The target was a bacterial transcriptional regulator of the MarR family, a group of DNA-binding proteins.

Target sequence: MPKDDDILLDLNQFFPYQLSILAQQVTEFIAKIYEKHGLTRTDWRVLAAVGFHGEISARDICKFTRLEKMPVSRAIAKLIRAGLLLQHPGSLDRRTNVLNLTSEGAKVHQHIIPLVKAQEERLLEGLSTQEREQLKALTVKLGQQLEVATK

The starting design was a 93-residue minibinder: MEDLFEALEEVFDDAMEALKDSKDEDPEEYEEAYVKIRAILWQAMEDAADEFEASSDDDDDDDDSEELFDEFFDLFEDKLTEFSEYFLEIFYQ

Predicted complex (target, then binder):
């Protein structure tokens, strides 16, 4: 019987809920770009992680993206089959197995980057320069507080 | 699920034999065989992931399936390392 004010939670005033909903909306807004290229969110995150690092192991992709091994493994397999990724021994440590973009993977990655950056600008265009900087700074600050609290 | 781990071992045994059979080819053809076999191994990983997902639908505890997949992933990585070490030993002789 949720009749007492003490047991009611207004989700619209609950910051963790507000943040979760905003994160979902932001994710869907950006996804429109890479979905046109047949990529799921996981596919894009894997492709982008490899593009950023130059070469990276499957295990480190999971760590970098904070994604589970099963969806990352599926994305890697799909991207290799599509000719966008190649796996080989690492240049710094040949005992590691690293992924790199193929030339076609690099073309896809280079094509998508300016489009997702333009979509980010559309996301933020309603905010002033000061508001954008404050939002980014507060996001970093809160994230750092959570890392300290969980240690 | 034990059947998937045993099948993985067999796939890698077959992959290693195929690579050994290619070792007397010129270096470019040996490397091409290595790359093609790795793509087949990743296809096997994708197939195994589908089997792990299908098995979790039969039970109400997805956490056990995730732990088994993590073990499977680690075995796959270890076997890939062995496969790559053999390739490198021959390719750079």

The target's site comprised a helical face, including Arg59, Lys69, Met70, Ser73, Arg74 and Arg81, and neighbouring strands and a loop running from Leu86 to Asn97. The binder met it with its second and third helices. All structures and outcomes described here were computed, and none was measured in an assay.

The first mutant carried E85W, in the binder's third helix, where Glu85 only grazed target Arg95. Following this substitution, predicted binding was greatly reduced. The tryptophan packed on Arg95, but binder Tyr92 lost its hydrogen bond to target Arg94. The bulky ring may have disturbed the fit against this loop.

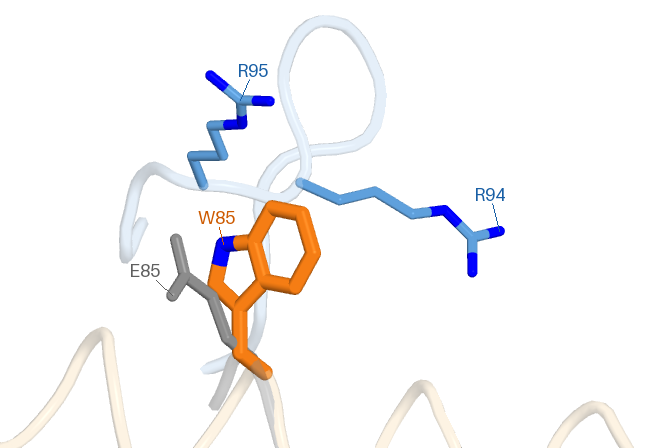
E85W near target Arg94 and Arg95, with the old side chain gray, the new one orange and target residues blue. Each close-up shows one of several predicted models, with close polar atoms joined by dashes; the text goes by what most predictions agree on, which may be fewer bonds.

The next mutant combined F69D, E77K, L80Q and E85R. Binder Phe69 had packed on target Lys69 and Met70, while the other three lay at the margins of contact. With these made, binding was expected to be much poorer. No reliable pose emerged. Losing an aromatic ring and bringing positive charges toward a basic surface were both plausible causes.

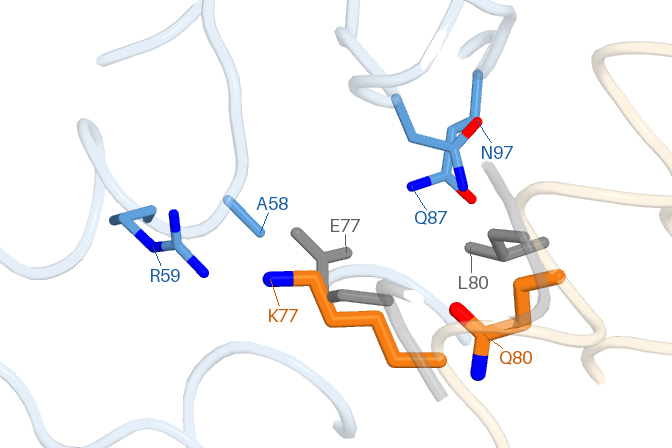
E77K and L80Q with target Ala58, Arg59, Gln87 and Asn97.

L80V shortened a third-helix leucine that brushed target Gln87 and Asn97. In silico, it lowered affinity sharply. Valine packed on Asn97, but binder Tyr92 lost contact with target Arg94. Valine branches close to the backbone and suits helices less well than leucine, which may have altered how this helix lay.

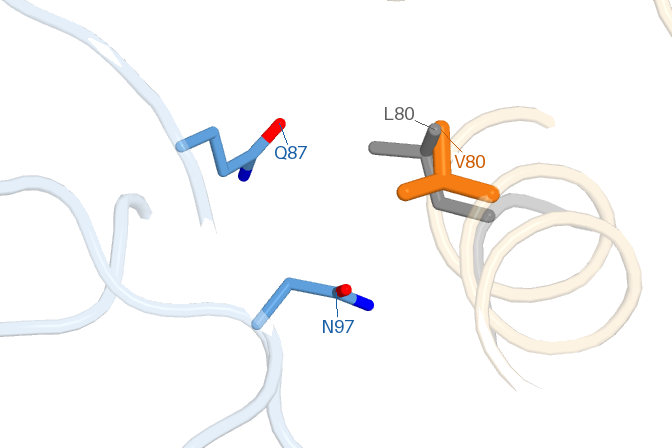
L80V with target Gln87 and Asn97.

The binder was next changed by E77M, replacing a glutamate that lightly touched target Ala58, Arg59 and Asn97. What followed for predicted binding was impairment. Methionine packed on Ala58, but this apparently did not repay the loss of negative charge near Arg59.

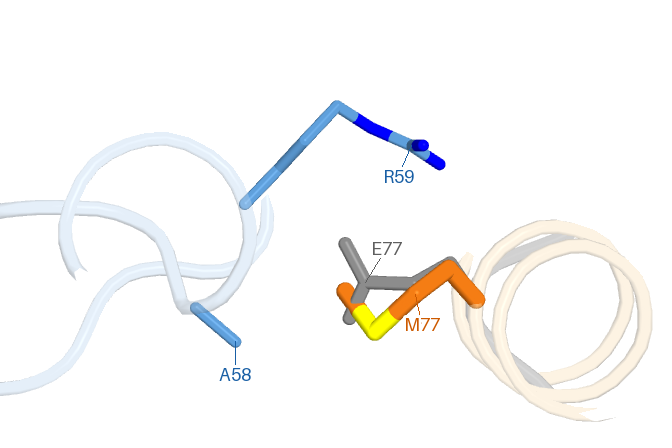
E77M with target Ala58 and Arg59.

A49I enlarged a second-helix alanine that packed on target Arg74 and made a backbone hydrogen bond with it. The prediction flagged an affinity gain, and this mutant became the working design. Isoleucine packed on target Met70 and Ser73 as well as Arg74, probably filling space that alanine had left empty.

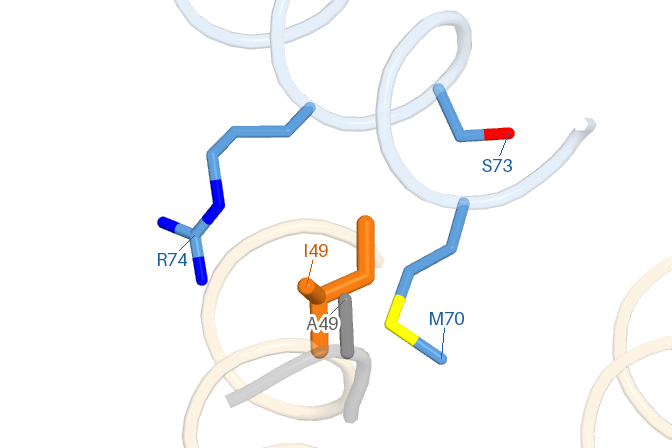
A49I with target Met70, Ser73 and Arg74.

A39D, F69H, D70N and L88F came together. Binder Ala39 and Asp70 had skimmed target Ile80 and Lys69, respectively; Phe69 had packed on Lys69 and Met70, and Leu88 on Pro89 and Arg94. Following these substitutions, modelled binding fell steeply. There was no dependable pose to interpret, although this was again a mutant with a more polar residue in place of Phe69.

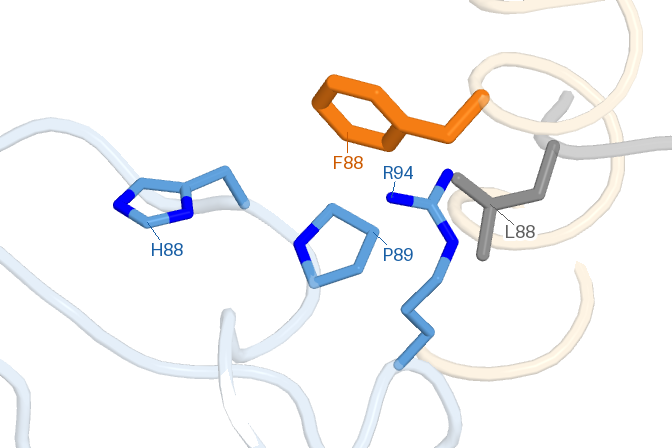
L88F with target His88, Pro89 and Arg94.

E77V returned to the binder glutamate at the edge of target Ala58, Arg59, Gln87 and Asn97. With it, binding was predicted to be far poorer. Valine packed on Arg59 but, like methionine, offered it no countercharge. Its weaker preference for helices may explain the larger penalty.

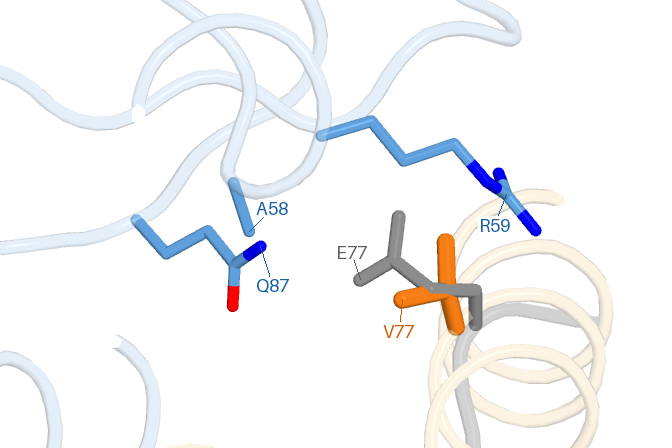
E77V with target Ala58, Arg59 and Gln87.

Another mutant joined E46S, F52R, D74E and S84H. Binder Glu46 had formed a salt bridge with target Arg81, Phe52 had packed on Met70, Asp74 had bridged Arg59 and Lys69, and Ser84 had hydrogen-bonded to Asn97. In silico, affinity dropped heavily. The pose shifted: Ser46 lacked the salt bridge, Arg52 found no stable partner, and Glu74 paired only with Lys69. His84 kept the Asn97 bond and reached target Arg94 and Arg95, but binder Phe69 and Phe73 lost packing. Gains at the loop seemingly could not offset losses on the helical face.

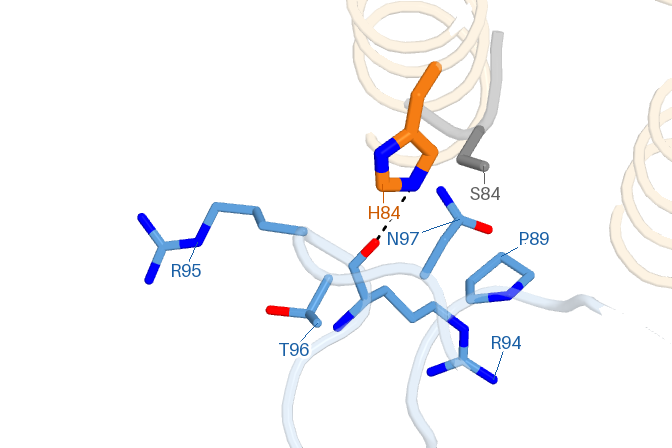
S84H with target Pro89, Arg94, Arg95, Thr96 and Asn97.

The binder was then changed by D47K, E66K, L80Q and S84T. Its Asp47 had no lasting target contact, Glu66 sat near the like-charged target Glu68, Leu80 brushed Gln87 and Asn97, and Ser84 bonded to Asn97. The computed result was enhanced binding, and all four substitutions joined A49I in the working design. Lys66 formed a salt bridge with Glu68, while Thr84 kept the Asn97 bond and added packing on target Pro89, which binder Leu88 relinquished. Lys47 and Gln80 remained peripheral. Relieved repulsion and closer packing were reasonable explanations, but neither was tested alone.

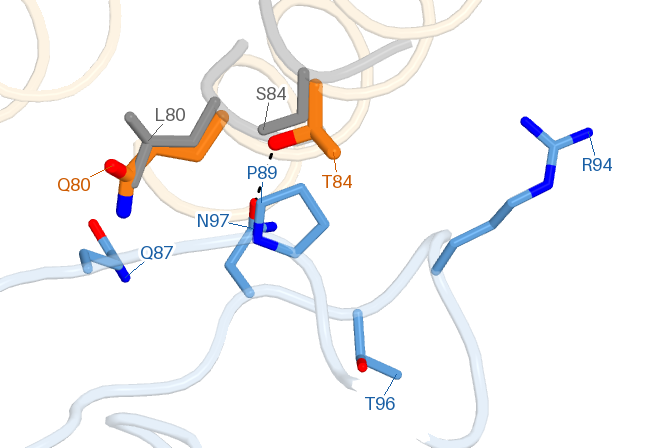
S84T and L80Q with target Gln87, Pro89, Arg94, Thr96 and Asn97.

Y34E, F73L, E77D and Q80L followed. Binder Tyr34 had packed on target His88 and Pro89, and Phe73 on Ala58, Arg59 and Lys69; the other two made only glancing contacts. The prediction flagged little change in affinity, so the working design was kept. Glu34 made scant contact and Leu80 stayed marginal, but Leu73 packed on target Lys69 and Met70, and Asp77 formed a salt bridge with Lys69. Gains and losses may have cancelled.

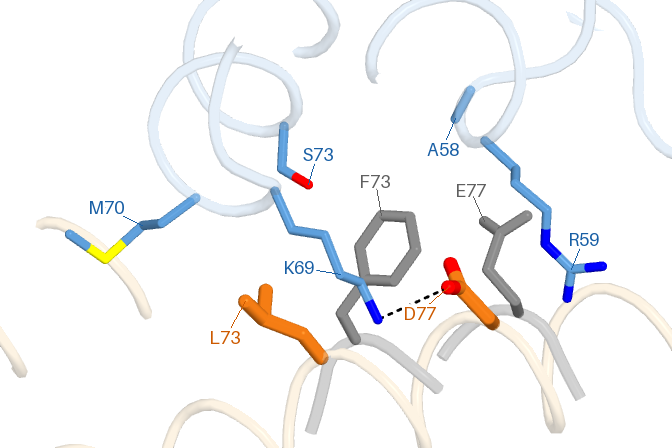
F73L and E77D with target Ala58, Arg59, Lys69, Met70 and Ser73.

The next set was E46Q, E53Y, F73I and L88M. Binder Glu46 and Glu53 had paired with target Arg81 and Arg74, respectively, Phe73 had packed around Arg59, and Leu88 had rested on Arg94. Following these substitutions, predicted binding was severely reduced. No trustworthy pose was found. Removing acids while reshaping hydrophobic contacts may have been too much at once.

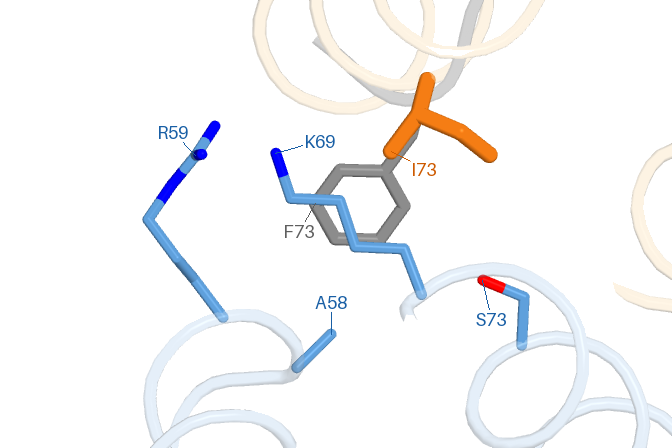
F73I, laid onto the earlier design's pose, with target Ala58, Arg59, Lys69 and Ser73.

E46K alone reversed the charge of the second-helix residue that packed on target Ala77 and paired with Arg81. With it, binding was expected to be comparable, and it was not retained. Lys46 sat near target Arg74, a like charge, and binder Lys66 lost its salt bridge. Binder Gln43, however, gained contacts with Ala77 and Arg81, perhaps compensating. Losing Glu46 was therefore unlikely to explain the earlier setbacks by itself.

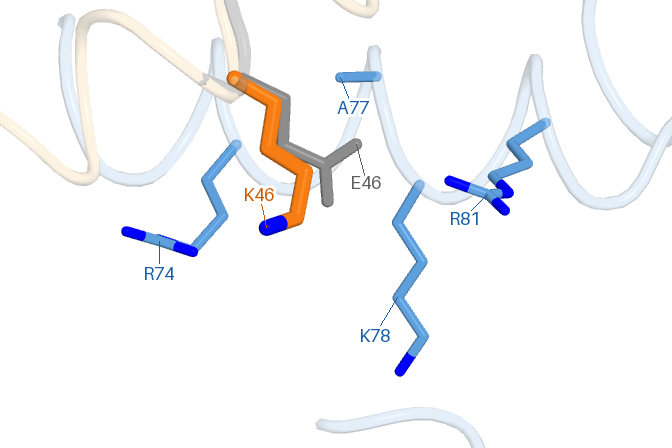
E46K with target Arg74, Ala77, Lys78 and Arg81.

Y34F, E53R, F73E and E77D were made together. Binder Tyr34 had lain on target His88 and Pro89, Glu53 on Met70 and Arg74, and Phe73 on Ala58, Arg59 and Lys69, with Glu77 nearby. In silico, affinity was much lower. The model gave no convincing pose. E77D had been tolerated in other company and Y34F was conservative, so suspicion fell on placing arginine opposite Arg74 and charging the hydrophobic position 73.

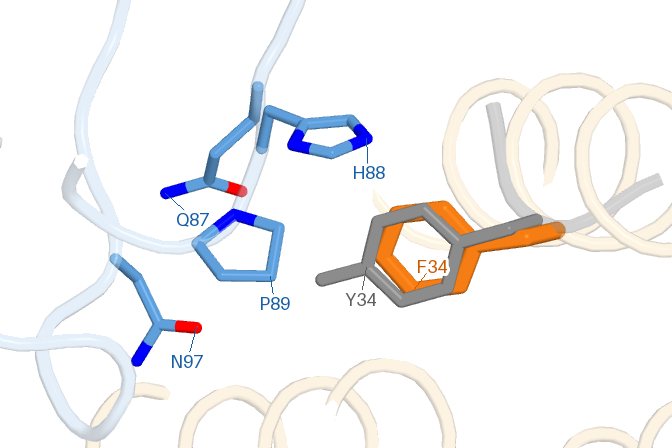
Y34F, laid onto the earlier design's pose, with target Gln87, His88, Pro89 and Asn97.

The binder was changed by D74Q, removing the third-helix acid that bridged target Arg59 and Lys69. Predicted binding showed no net effect, and the working design stood. Gln74 hydrogen-bonded to Arg59, while binder Asp70 and Glu77 took up salt bridges with Lys69 and Arg59, respectively. Neighbouring acids apparently could cover for the loss.

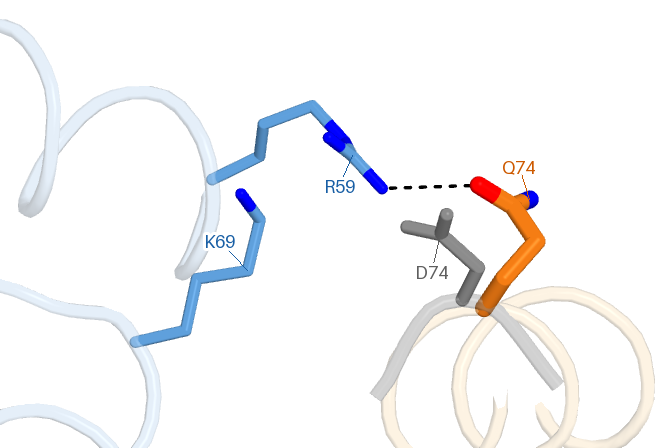
D74Q with target Arg59 and Lys69.

I49R replaced the binder isoleucine lying against target Met70, Ser73 and Arg74. The prediction flagged a large affinity loss. Arginine kept that packing and added hydrogen bonding to Ser73, but put positive charge beside Arg74, which lost its salt bridge to binder Asp50. Repulsion probably outweighed the added bonding.

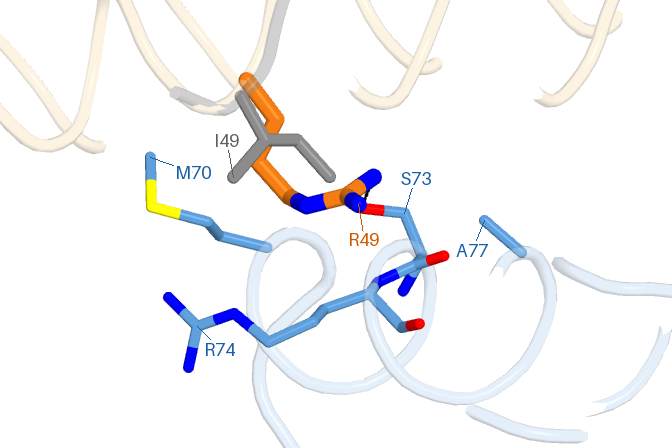
I49R with target Met70, Ser73, Arg74 and Ala77.

The best design overall carried D47K, A49I, E66K, L80Q and S84T, and was predicted to bind better than the start, with a confidently modelled interface.

Final sequence: MEDLFEALEEVFDDAMEALKDSKDEDPEEYEEAYVKIRAILWQAMEKAIDEFEASSDDDDDDDDSKELFDEFFDLFEDKQTEFTEYFLEIFYQ

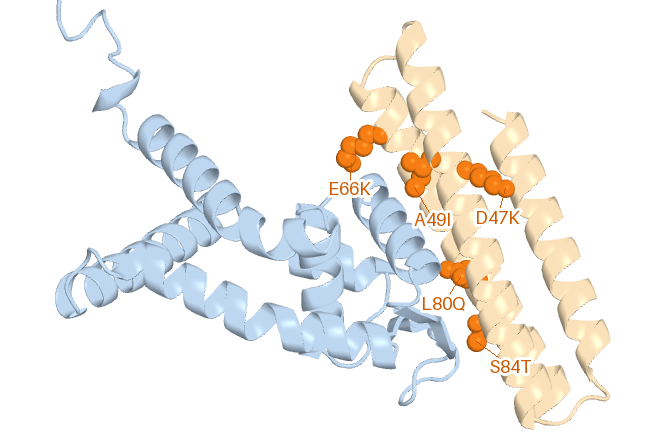
The final complex, with the target pale blue, the binder pale orange and side chains that differ from the start as orange spheres.

Overall, the predictions favored hydrophobic packing on the target's helical face, bordered by acids. The clearest preference was for isoleucine at binder position 49, against target Met70, Ser73 and Arg74. Binder Phe52, Phe69 and Phe73 extended that packing, although they were changed only in groups, and leucine at 73 was tolerated in one. Binder Trp42 spanned the target's helical face and Gln87, and Arg38 bonded to Gln87 and Asn97; neither was varied.

The favored design placed binder Asp50 and Glu53 opposite target Arg74, and a cluster of acids near Arg59 and Lys69, with Glu46 and Asp74 each individually replaceable. Lysine at binder position 66, facing target Glu68, and threonine at 84, against Pro89 and Asn97, were favored as part of a set. The predictions argued against positive charge at binder position 49, hydrophobic residues at 77, valine at 80 and tryptophan at 85, even where these made new contacts.